Biochemist: An arginine on a strand of the target stands out at this site: in the modelled starting complex, residues from two heavy-chain loops crowd against it. The target is a bacterial IraD/Gp25-like domain-containing protein, and the binder is an antibody Fv.
Target sequence: MATKVIFKGYSSKTPVRKLKDMDLAKQDLTNHFNTKKGERLMDPSYGSLIWDLLFEPYDDTVEDAVKEDCVDIVSQDPRWNLREVVTYSNQNAISVQMRLRYTPTDQEDILSINFDRNLSEAE
Starting VH and VL: VH: QVQLQQPGAELVRPGASVKLSCKASGYTFDNYAMNWFKQRPDQGLEWIGRINPLYGKTHYNQKFKDKAILTVDRSSSTAYMQLSSLTSEDSAVYYCTREDYSRGSIYLFAYWGQGTSVTVSS VL: DVVMTQTPLSLPVSLGDQASISCRSSQTRRYSSGKNNLHWYLQKPGQSPKLLIYKVSNRASGVPDRFSGSGSGTDFTLKISRVEAEDLGVYFCSQVLKLQLTFGGGTKLEIK

In silico complex, binder last:
């Protein structure tokens, strides 16, 4: 169980059963991004490539790969449509903000994930 | 229904500037990046750049960095491209197109304007 | 810079023929997690481009099953099993590398 907690996204605070289903779907996406691709031995294709990109100089090629990984992961989950992805980089992290639409209810939400180099080394 | 409306033609003089419009309807303008292309008959399609309407962030093809400026007017759901210092090499059809992320790819274009034919002549 | 080379530039066919169009990239995609993000578009005379095939082999909505895409690495192919009159036009491939979107030069499918 090699998933390491790097940065926790925000979750819904509402106790309604329907919102629990959306919260679960959002948590599933968050877990996908927080898993390094290859870490899940029974499903090594599960997870994000962005963890491998943290130690590359952030250039146009890396930014493209980060955005493609986000689009690819979200597209695998039919409960979500990705509307826009914005990426940011600083010396210790790559940050991603995704505008999502939850398809069962047509609600929009924002998922922000921080890929921190220091926390990824603690695995 | 997604529609991208562009004027049909623009006639301009060398050295001038032109501002091309692309009015979007049938979707939430802020949620999707708008991209622009140049097409000359002997050169195919060239990507000029993209703009995120919500944040105003732009990415340009390096070839067009000093030629094109992309902007939006969110209140009218309209994207603009200004072309400057026009020469005969800028005579082309210019398309706007919206990205579609639902198919798991960046820079995937399912919705196109009809194009604006720009003619630069003295 | 990345160059996408399409062959042939012109492909004359009779209706009912099979057609095959090639697209070759000068570079491979670095950091790809799966299928290459190579797409095919058809532009009919006087019209805007229309999405035909996305991510190498997936048909866009409304695209007949006589169209198929394949390939990997730097080499990709679009096949039309039986050409119909509505298939005539210019076919373009596209790919993104280094945040630069590149289209192939096009292949004109026309009646011989």
């Amino acid at each position: 169980m090699a998933t390491k907690v790097i940065f926790k996204g925000y979750s819904s605070k509402t106790p309604v059963r329907k919102l629990k289903d959306m919260d679960l779907a959002k948590q599933d996406l968050t877990n996908h991004f927080n898993t390094k691709k290859g870490e899940r031995l029974m499903d090594p294709s599960y997870g994000s490539l962005i963890w491998d990109l943290l130690f590359e100089p952030y250039d146009d090629t890396v930014e493209d790969a980060v955005k493609e990984d986000c689009v690819d992961i979200v597209s695998q989950d039919p409960r979500w449509n990705l509307r826009e992805v914005v990426t940011y980089s600083n010396q210790n992290a790559i940050s991603v903000q995704m505008r999502l639409r939850y398809t069962p209810t047509d609600q929009e939400d924002i998922l922000s994930i921080n890929f921190d180099r220091n926390l990824s080394e603690a695995e | 229904q997604v529609q991208l409306q562009q004027p049909g033609a623009e006639l301009v003089r060398p050295g001038a500037s032109v501002k091309l419009s692309c009015k979007a309807s049938g979707y939430t303008f802020d949620n999707y990046a708008m991209n622009w292309f140049k097409q000359r008959p002997d050169q195919g399609l060239e990507w000029i750049g993209r703009i995120n309407p919500l944040y105003g962030k732009t990415h340009y093809n390096q070839k067009f960095k000093d030629k094109a400026i992309l902007t939006v007017d969110r209140s009218s759901s309209t994207a603009y491209m200004q072309l400057s210092s026009l020469t005969s090499e800028d005579s082309a059809v210019y398309y706007c197109t919206r990205e579609d992320y639902s198919r798991g790819s960046i820079y995937l274009f399912a919705y196109w304007g009809q194009g604006t034919s720009v003619t630069v002549s003295s | 810079d990345v160059v996408m080379t399409q062959t042939p530039l012109s492909l004359p066919v009779s209706l009912g023929d099979q057609a095959s169009i090639s697209c070759r990239s000068s570079q491979t995609r670095r950091y790809s997690s799966g299928k290459n993000n190579l797409h095919w578009y058809l532009q009919k005379p006087g019209q805007s481009p229309k999405l035909l095939i996305y991510k190498v082999s997936n048909r866009a909505s409304g695209v007949p099953d006589r169209f198929s895409g394949s390939g990997s690495g730097t080499d990709f192919t679009l096949k039309i099993s039986r050409v119909e009159a509505e298939d005539l036009g210019v076919y373009f491939c596209s790919q993104v590398l280094k945040l630069q979107l590149t289209f192939g030069g096009g292949t004109k499918l026309e009646i011989k």
Which arginine is it, and what surrounds it?

Structural biologist: It is the target's Arg83, touched by VH Asn31, Tyr32 and Tyr101. Beside it, VH Arg50 forms a salt bridge with target Glu84. The VL faces an acidic helical stretch, where its Arg29 pairs with Glu68 and its Lys55 with Asp72. Numbering simply runs along each chain. Everything here, structures and outcomes alike, is a model's prediction; nothing was measured at the bench.

Biochemist: Take VH S105H with VL Y31Q. Ser105, in CDR-H3, only grazes target Val71. Tyr31, in CDR-L1, lies against Leu53, Glu56, Thr61 and Ala65 and hydrogen-bonds to Glu56. What happens?

Structural biologist: The pair is predicted to impair binding, so the working design stays as it was. Neither new side chain gets a reliable placement. Gln31 is polar but lacks the aromatic ring that covered this mixed surface, which may be part of the loss. The two mutations aren't separated, so His105 could share the blame.

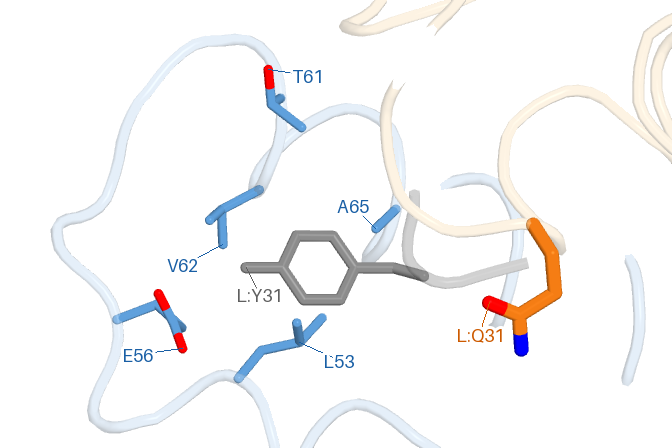
VL Y31Q laid onto the earlier design's pose, with target Leu53, Glu56, Thr61, Val62 and Ala65; the old side chain is gray, the new one orange and the target's residues blue. In every panel, a dashed line is a polar contact in that particular model; only those that persist from model to model count as bonds in the text.

Biochemist: Next is VH L54Y, in CDR-H2. Leu54 makes only slight contact with target Arg99. Does a tyrosine do more there?

Structural biologist: It is predicted to improve binding, and L54Y joins the working design. Tyr54 now rests firmly against Arg99, and neighbouring VH Tyr55 gains contact with Glu84. An aromatic ring sits well against an arginine side chain, which probably explains the gain.

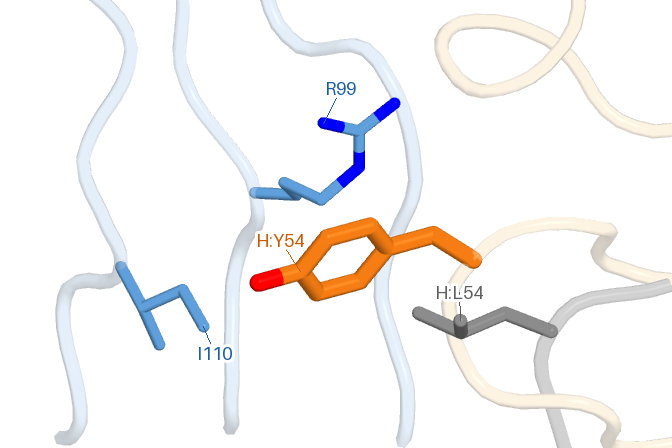
VH L54Y beside target Arg99 and Ile110.

Biochemist: Now two CDR-L1 mutations together, VL R29S/N36S. Arg29 has its salt bridge with target Glu68, while Asn36 has no steady contact with the target.

Structural biologist: This variant is predicted to impair binding by a wide margin, and it is dropped. Neither serine is placed with confidence. Serine has no charge to offer Glu68, so the lost salt bridge is a reasonable suspect, though N36S can't be cleared.

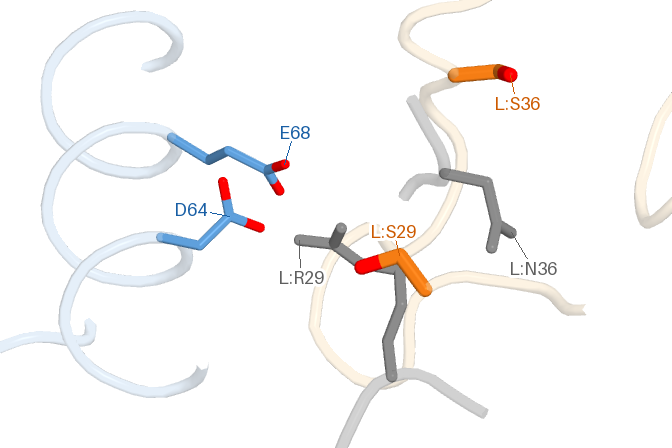
VL R29S/N36S near target Asp64 and Glu68.

Biochemist: Back to CDR-H3 for VH S105F/I106N. Ser105 still just grazes Val71, and Ile106 lies against Lys67 and Val71 of the target.

Structural biologist: Binding is predicted to be strongly impaired, and the working design is unchanged. The model can't settle either side chain. Asn106 is polar where a greasy residue met Val71, which may hurt, but the bulky Phe105 arrived with it and the effects can't be divided.

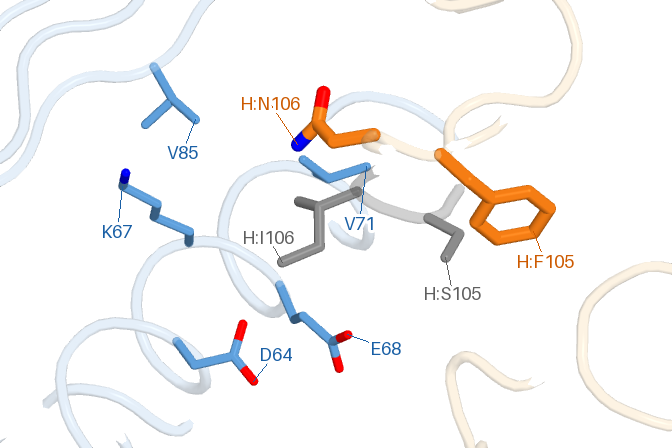
VH S105F/I106N laid onto the earlier design's pose, near target Asp64, Lys67, Glu68, Val71 and Val85.

Biochemist: Suppose Ser105 becomes isoleucine instead, alongside a CDR-L3 mutation: VH S105I with VL L99F. Leu99 packs among target Asp60, Glu63 and Asp64.

Structural biologist: That too is predicted to impair binding greatly, so neither mutation is kept. Both new residues lack a dependable position. Each is larger than the one it replaces, so crowding is possible, but the contacts don't show which one matters.

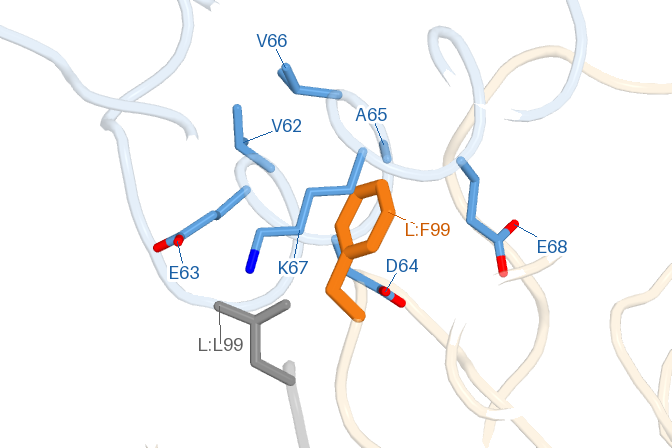
VL L99F laid onto the earlier design's pose, with target residues from Val62 to Glu68.

Biochemist: What about VH I106F alone? Ile106 touches Lys67 and Val71, and phenylalanine would keep the position hydrophobic.

Structural biologist: Even so, the variant is predicted to impair binding badly, and Ile106 stays. Phe106 finds no trustworthy pose. Since the hydrophobic character is kept, the ring's extra bulk is the likelier problem, though the contacts don't prove it.

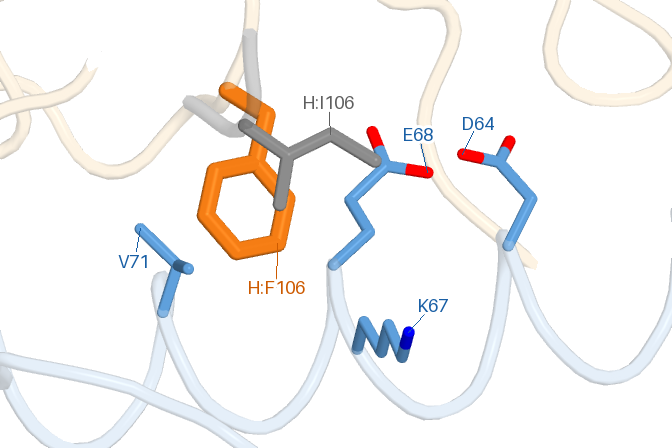
VH I106F near target Asp64, Lys67, Glu68 and Val71.

Biochemist: Now the same mutation with a companion in the same loop: VH R103N/I106F. Arg103 has no steady contact with the target, and Ile106 is where we left it.

Structural biologist: The pair is predicted to improve binding, and both mutations are carried forward. Phe106 now packs against Val71, Leu82, Glu84 and Val85. The side chain of VH Tyr101 gains a hydrogen bond to the backbone of Arg83 but leaves Val71, and VL Lys35 loses its salt bridge with Asp72. I106F failed alone in this same background, so the companion matters. Asn103 is smaller and uncharged, which may let the loop accommodate the ring; R103N alone is untested.

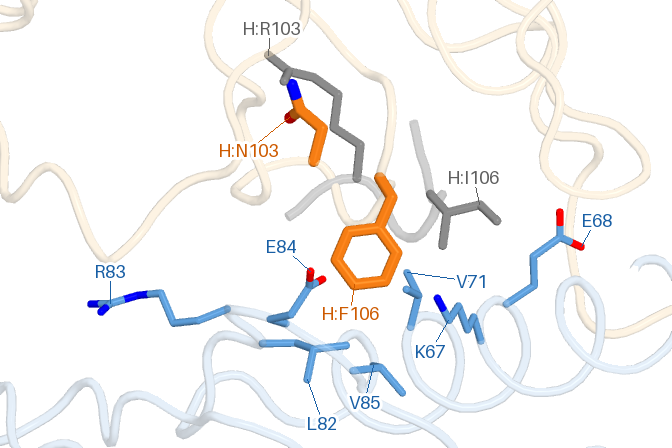
VH R103N/I106F with target Lys67, Glu68, Val71, Leu82, Arg83, Glu84 and Val85.

Biochemist: Then VH Y101Q, also in CDR-H3. Tyr101 lies against Arg83, and its side chain hydrogen-bonds to that residue's backbone. Is the ring needed?

Structural biologist: Apparently not: the mutation is predicted to improve binding, and Gln101 enters the working design. Its side chain keeps the hydrogen bond to the Arg83 backbone, although the packing is no longer seen. A smaller polar group that preserves the bond may simply suit this spot better.

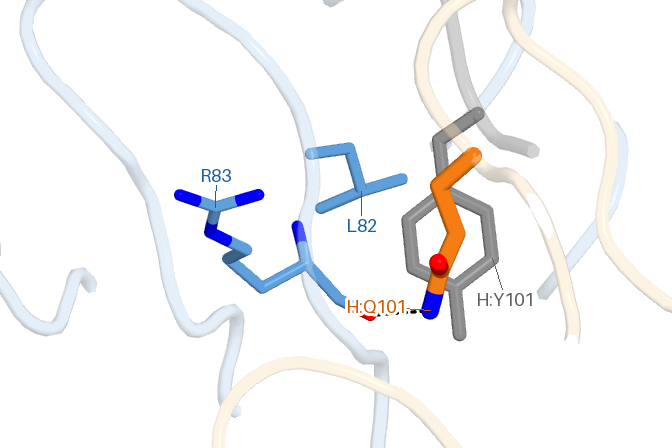
VH Y101Q beside target Leu82 and Arg83.

Biochemist: VH N52R puts a positive charge in CDR-H2. Asn52 packs against target Glu84 and hydrogen-bonds to it. Would arginine hold that acid more tightly?

Structural biologist: The prediction says otherwise: binding is heavily impaired, and Asn52 remains. Arg52 can't be positioned with confidence. Opposite charge alone evidently isn't enough, and arginine's much greater size may be what the site can't take.

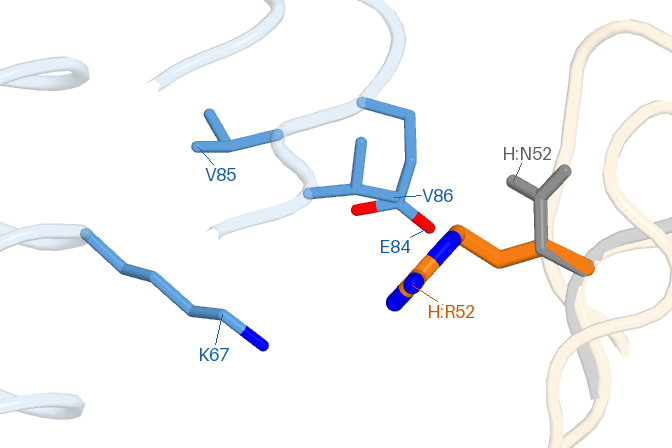
VH N52R laid onto the earlier design's pose, near target Lys67, Glu84, Val85 and Val86.

Biochemist: Next, VH Y32H with VL K98L. Tyr32, in CDR-H1, hydrogen-bonds to Arg83. Lys98, in CDR-L3, packs on target Thr61, and its backbone hydrogen-bonds to Asp64.

Structural biologist: Together they are predicted to impair binding severely, and both are rejected. Neither replacement has a believable pose. Leu98 gives up a positive charge close to acidic residues, a plausible cost, but His32 changed at the same time.

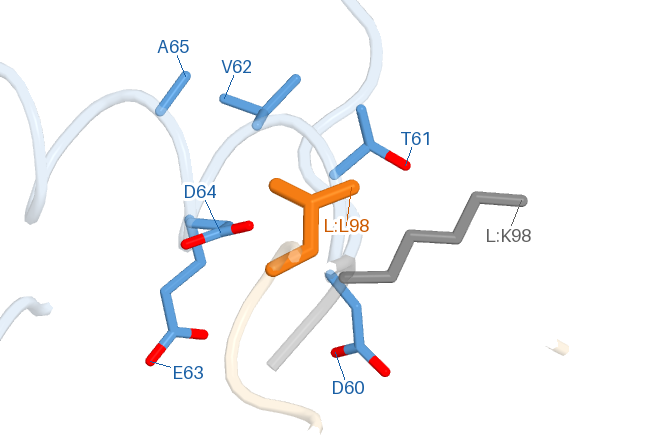
VL K98L laid onto the earlier design's pose, with target residues from Asp60 to Ala65.

Biochemist: VH Y54L reverses an earlier mutation, and here it comes with VL R29S. Tyr54 packs on Arg99; Arg29 packs on Glu68 and forms a salt bridge with it.

Structural biologist: This variant is predicted to impair binding by a large amount, so Tyr54 and Arg29 stay. Leu54 still touches Arg99, but Ser29 has no steady contact. VH Gln101 and VL Ser33 pick up new contacts, while VH Tyr55 loses a hydrogen bond to Gln97. The missing charge opposite Glu68 is again a likely contributor, with Y54L possibly adding to it.

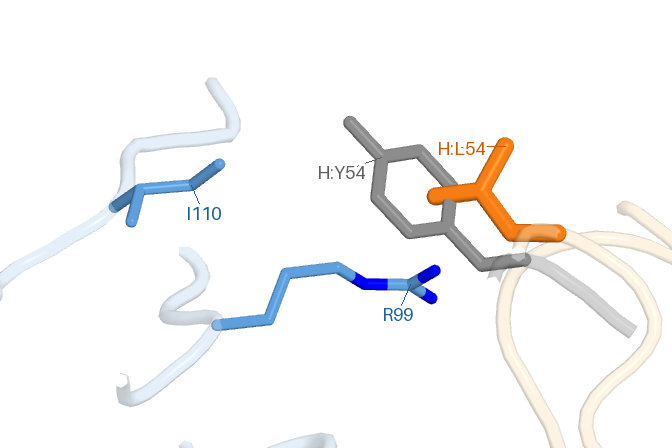
VH Y54L near target Arg99 and Ile110.

Biochemist: Try a larger ring: VH Y54W, with VL L99N. Tyr54 sits on Arg99, and Leu99 lies among Asp60, Glu63 and Asp64.

Structural biologist: The pair is predicted to impair binding, though less drastically, and the working design stands. Trp54 keeps the contact with Arg99. Asn99 still meets Asp60, and its backbone hydrogen-bonds to Asp64, but contact with Glu63 goes. VL Arg29 and Lys98 also lose packing. Asparagine offers less nonpolar surface than leucine, which may count against it; tryptophan's own effect remains unknown.

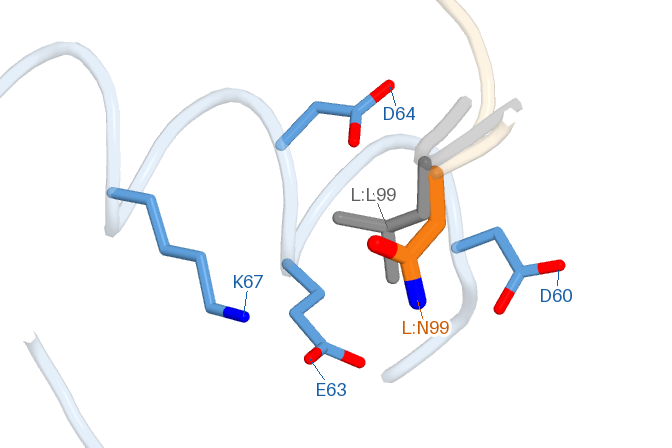
VL L99N near target Asp60, Glu63, Asp64 and Lys67.

Biochemist: And VH Y54N by itself, with Tyr54 still resting on Arg99?

Structural biologist: On its own, this mutation is predicted to impair binding severely, and Tyr54 is retained. Asn54 has no reliable pose. It is small and has no ring to lay against Arg99, the probable reason for the loss.

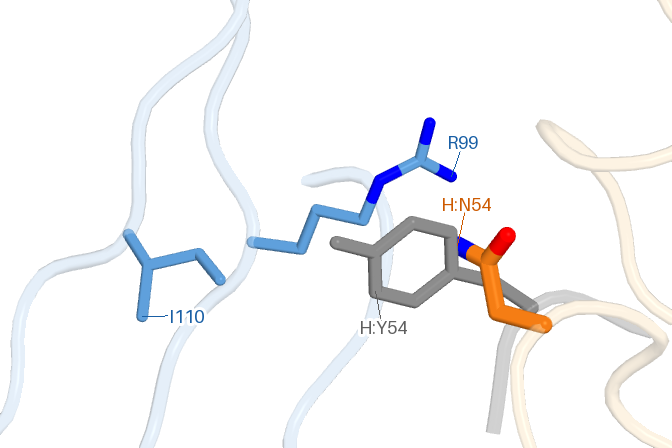
VH Y54N laid onto the earlier design's pose, beside target Arg99 and Ile110.

Biochemist: VH Y32L isolates a position we have met only in a pair. Tyr32 hydrogen-bonds to Arg83, which leucine's side chain can't do.

Structural biologist: Predicted binding is essentially unchanged, so Tyr32 is kept. Leu32 makes only faint contact with Arg83, but VH Gln101 now packs there, which may make up the difference. Tyr32's hydrogen bond therefore looks dispensable here, though that doesn't tell us how histidine alone would fare.

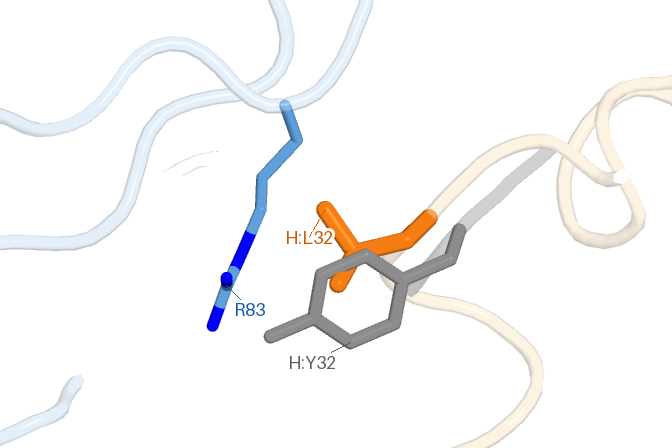
VH Y32L beside target Arg83.

Biochemist: In CDR-L3, VL V96Y swaps a small side chain for a large aromatic one. Val96 only skims target Asp64. Is there contact to be gained?

Structural biologist: None that the model can place confidently. V96Y is predicted to impair binding strongly, and Val96 stays. Tyrosine's bulk may be too much at this position, although the contacts don't settle the matter.

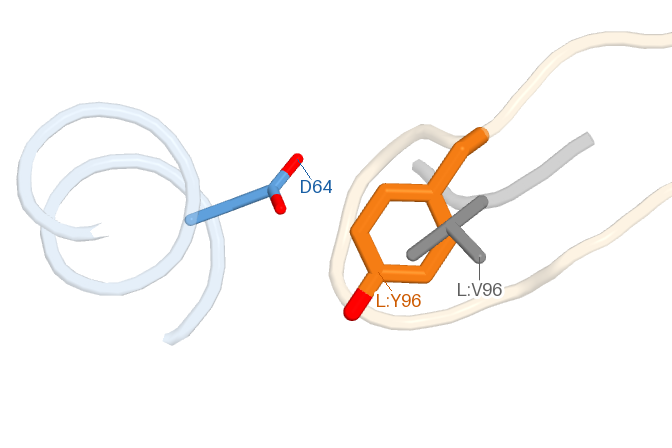
VL V96Y near target Asp64.

Biochemist: Consider VH Y55F/F109L. Tyr55, in CDR-H2, packs on Glu84, Val86 and Arg99 and hydrogen-bonds to Gln97. Phe109, in CDR-H3, has no steady contact with the target.

Structural biologist: The pair is predicted to improve binding, and both mutations are adopted. Phe55 gives up the hydrogen bond to Gln97 but keeps its packing and adds Ile110. Tyr54 also reaches Ile110, and Phe106 regains Lys67. A less polar ring suits Ile110, a likely part of the gain. Leu109 still makes no steady contact, yet its share can't be ruled out.

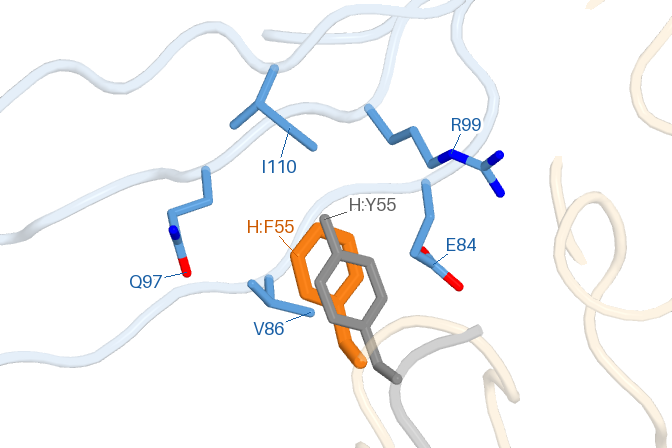
VH Y55F with target Glu84, Val86, Gln97, Arg99 and Ile110.

Biochemist: So which design comes out best overall?

Structural biologist: The one carrying VH L54Y/Y55F/Y101Q/R103N/I106F/F109L, with the VL unchanged. It is predicted to improve binding greatly over the start.
Final VH and VL: VH: QVQLQQPGAELVRPGASVKLSCKASGYTFDNYAMNWFKQRPDQGLEWIGRINPYFGKTHYNQKFKDKAILTVDRSSSTAYMQLSSLTSEDSAVYYCTREDQSNGSFYLLAYWGQGTSVTVSS VL: DVVMTQTPLSLPVSLGDQASISCRSSQTRRYSSGKNNLHWYLQKPGQSPKLLIYKVSNRASGVPDRFSGSGSGTDFTLKISRVEAEDLGVYFCSQVLKLQLTFGGGTKLEIK

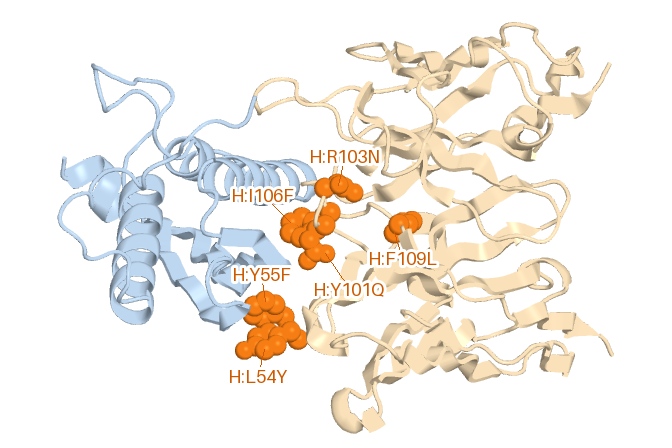
The whole final complex, with the target pale blue, the binder pale orange, and the side chains that differ from the start shown as orange spheres.

Biochemist: What does this target want from a binder?

Structural biologist: The predictions favor aromatic side chains in the middle of the VH surface. Position 54 wants a tyrosine against Arg99: asparagine fails alone, while leucine and tryptophan lost only in company. Phenylalanine at 55 covers Val86 and Ile110, and at 106 it covers Val71, Leu82 and Val85, but the latter paid off only with Asn103.

Around them, small polar residues do well. Asn52 meets Glu84, and Gln101 holds the Arg83 backbone. Position 32 tolerates leucine, so it seems less critical.

On the VL side, the acidic helical stretch favors positive charge. Keep Arg29, which in the final model pairs with Asp64 and packs on Glu68; both variants that lost it fared much worse, though each carried a second mutation. Lys35, paired with Asp72, and Lys98 fit the same pattern. Tyr31 and Leu99 look worth keeping, with the doubt that their replacements were tested only in pairs.

Avoid arginine at VH 52 and tyrosine at VL 96. Be wary of replacing VH Ser105: histidine, phenylalanine and isoleucine all appeared in losing pairs, so its own role is unproven.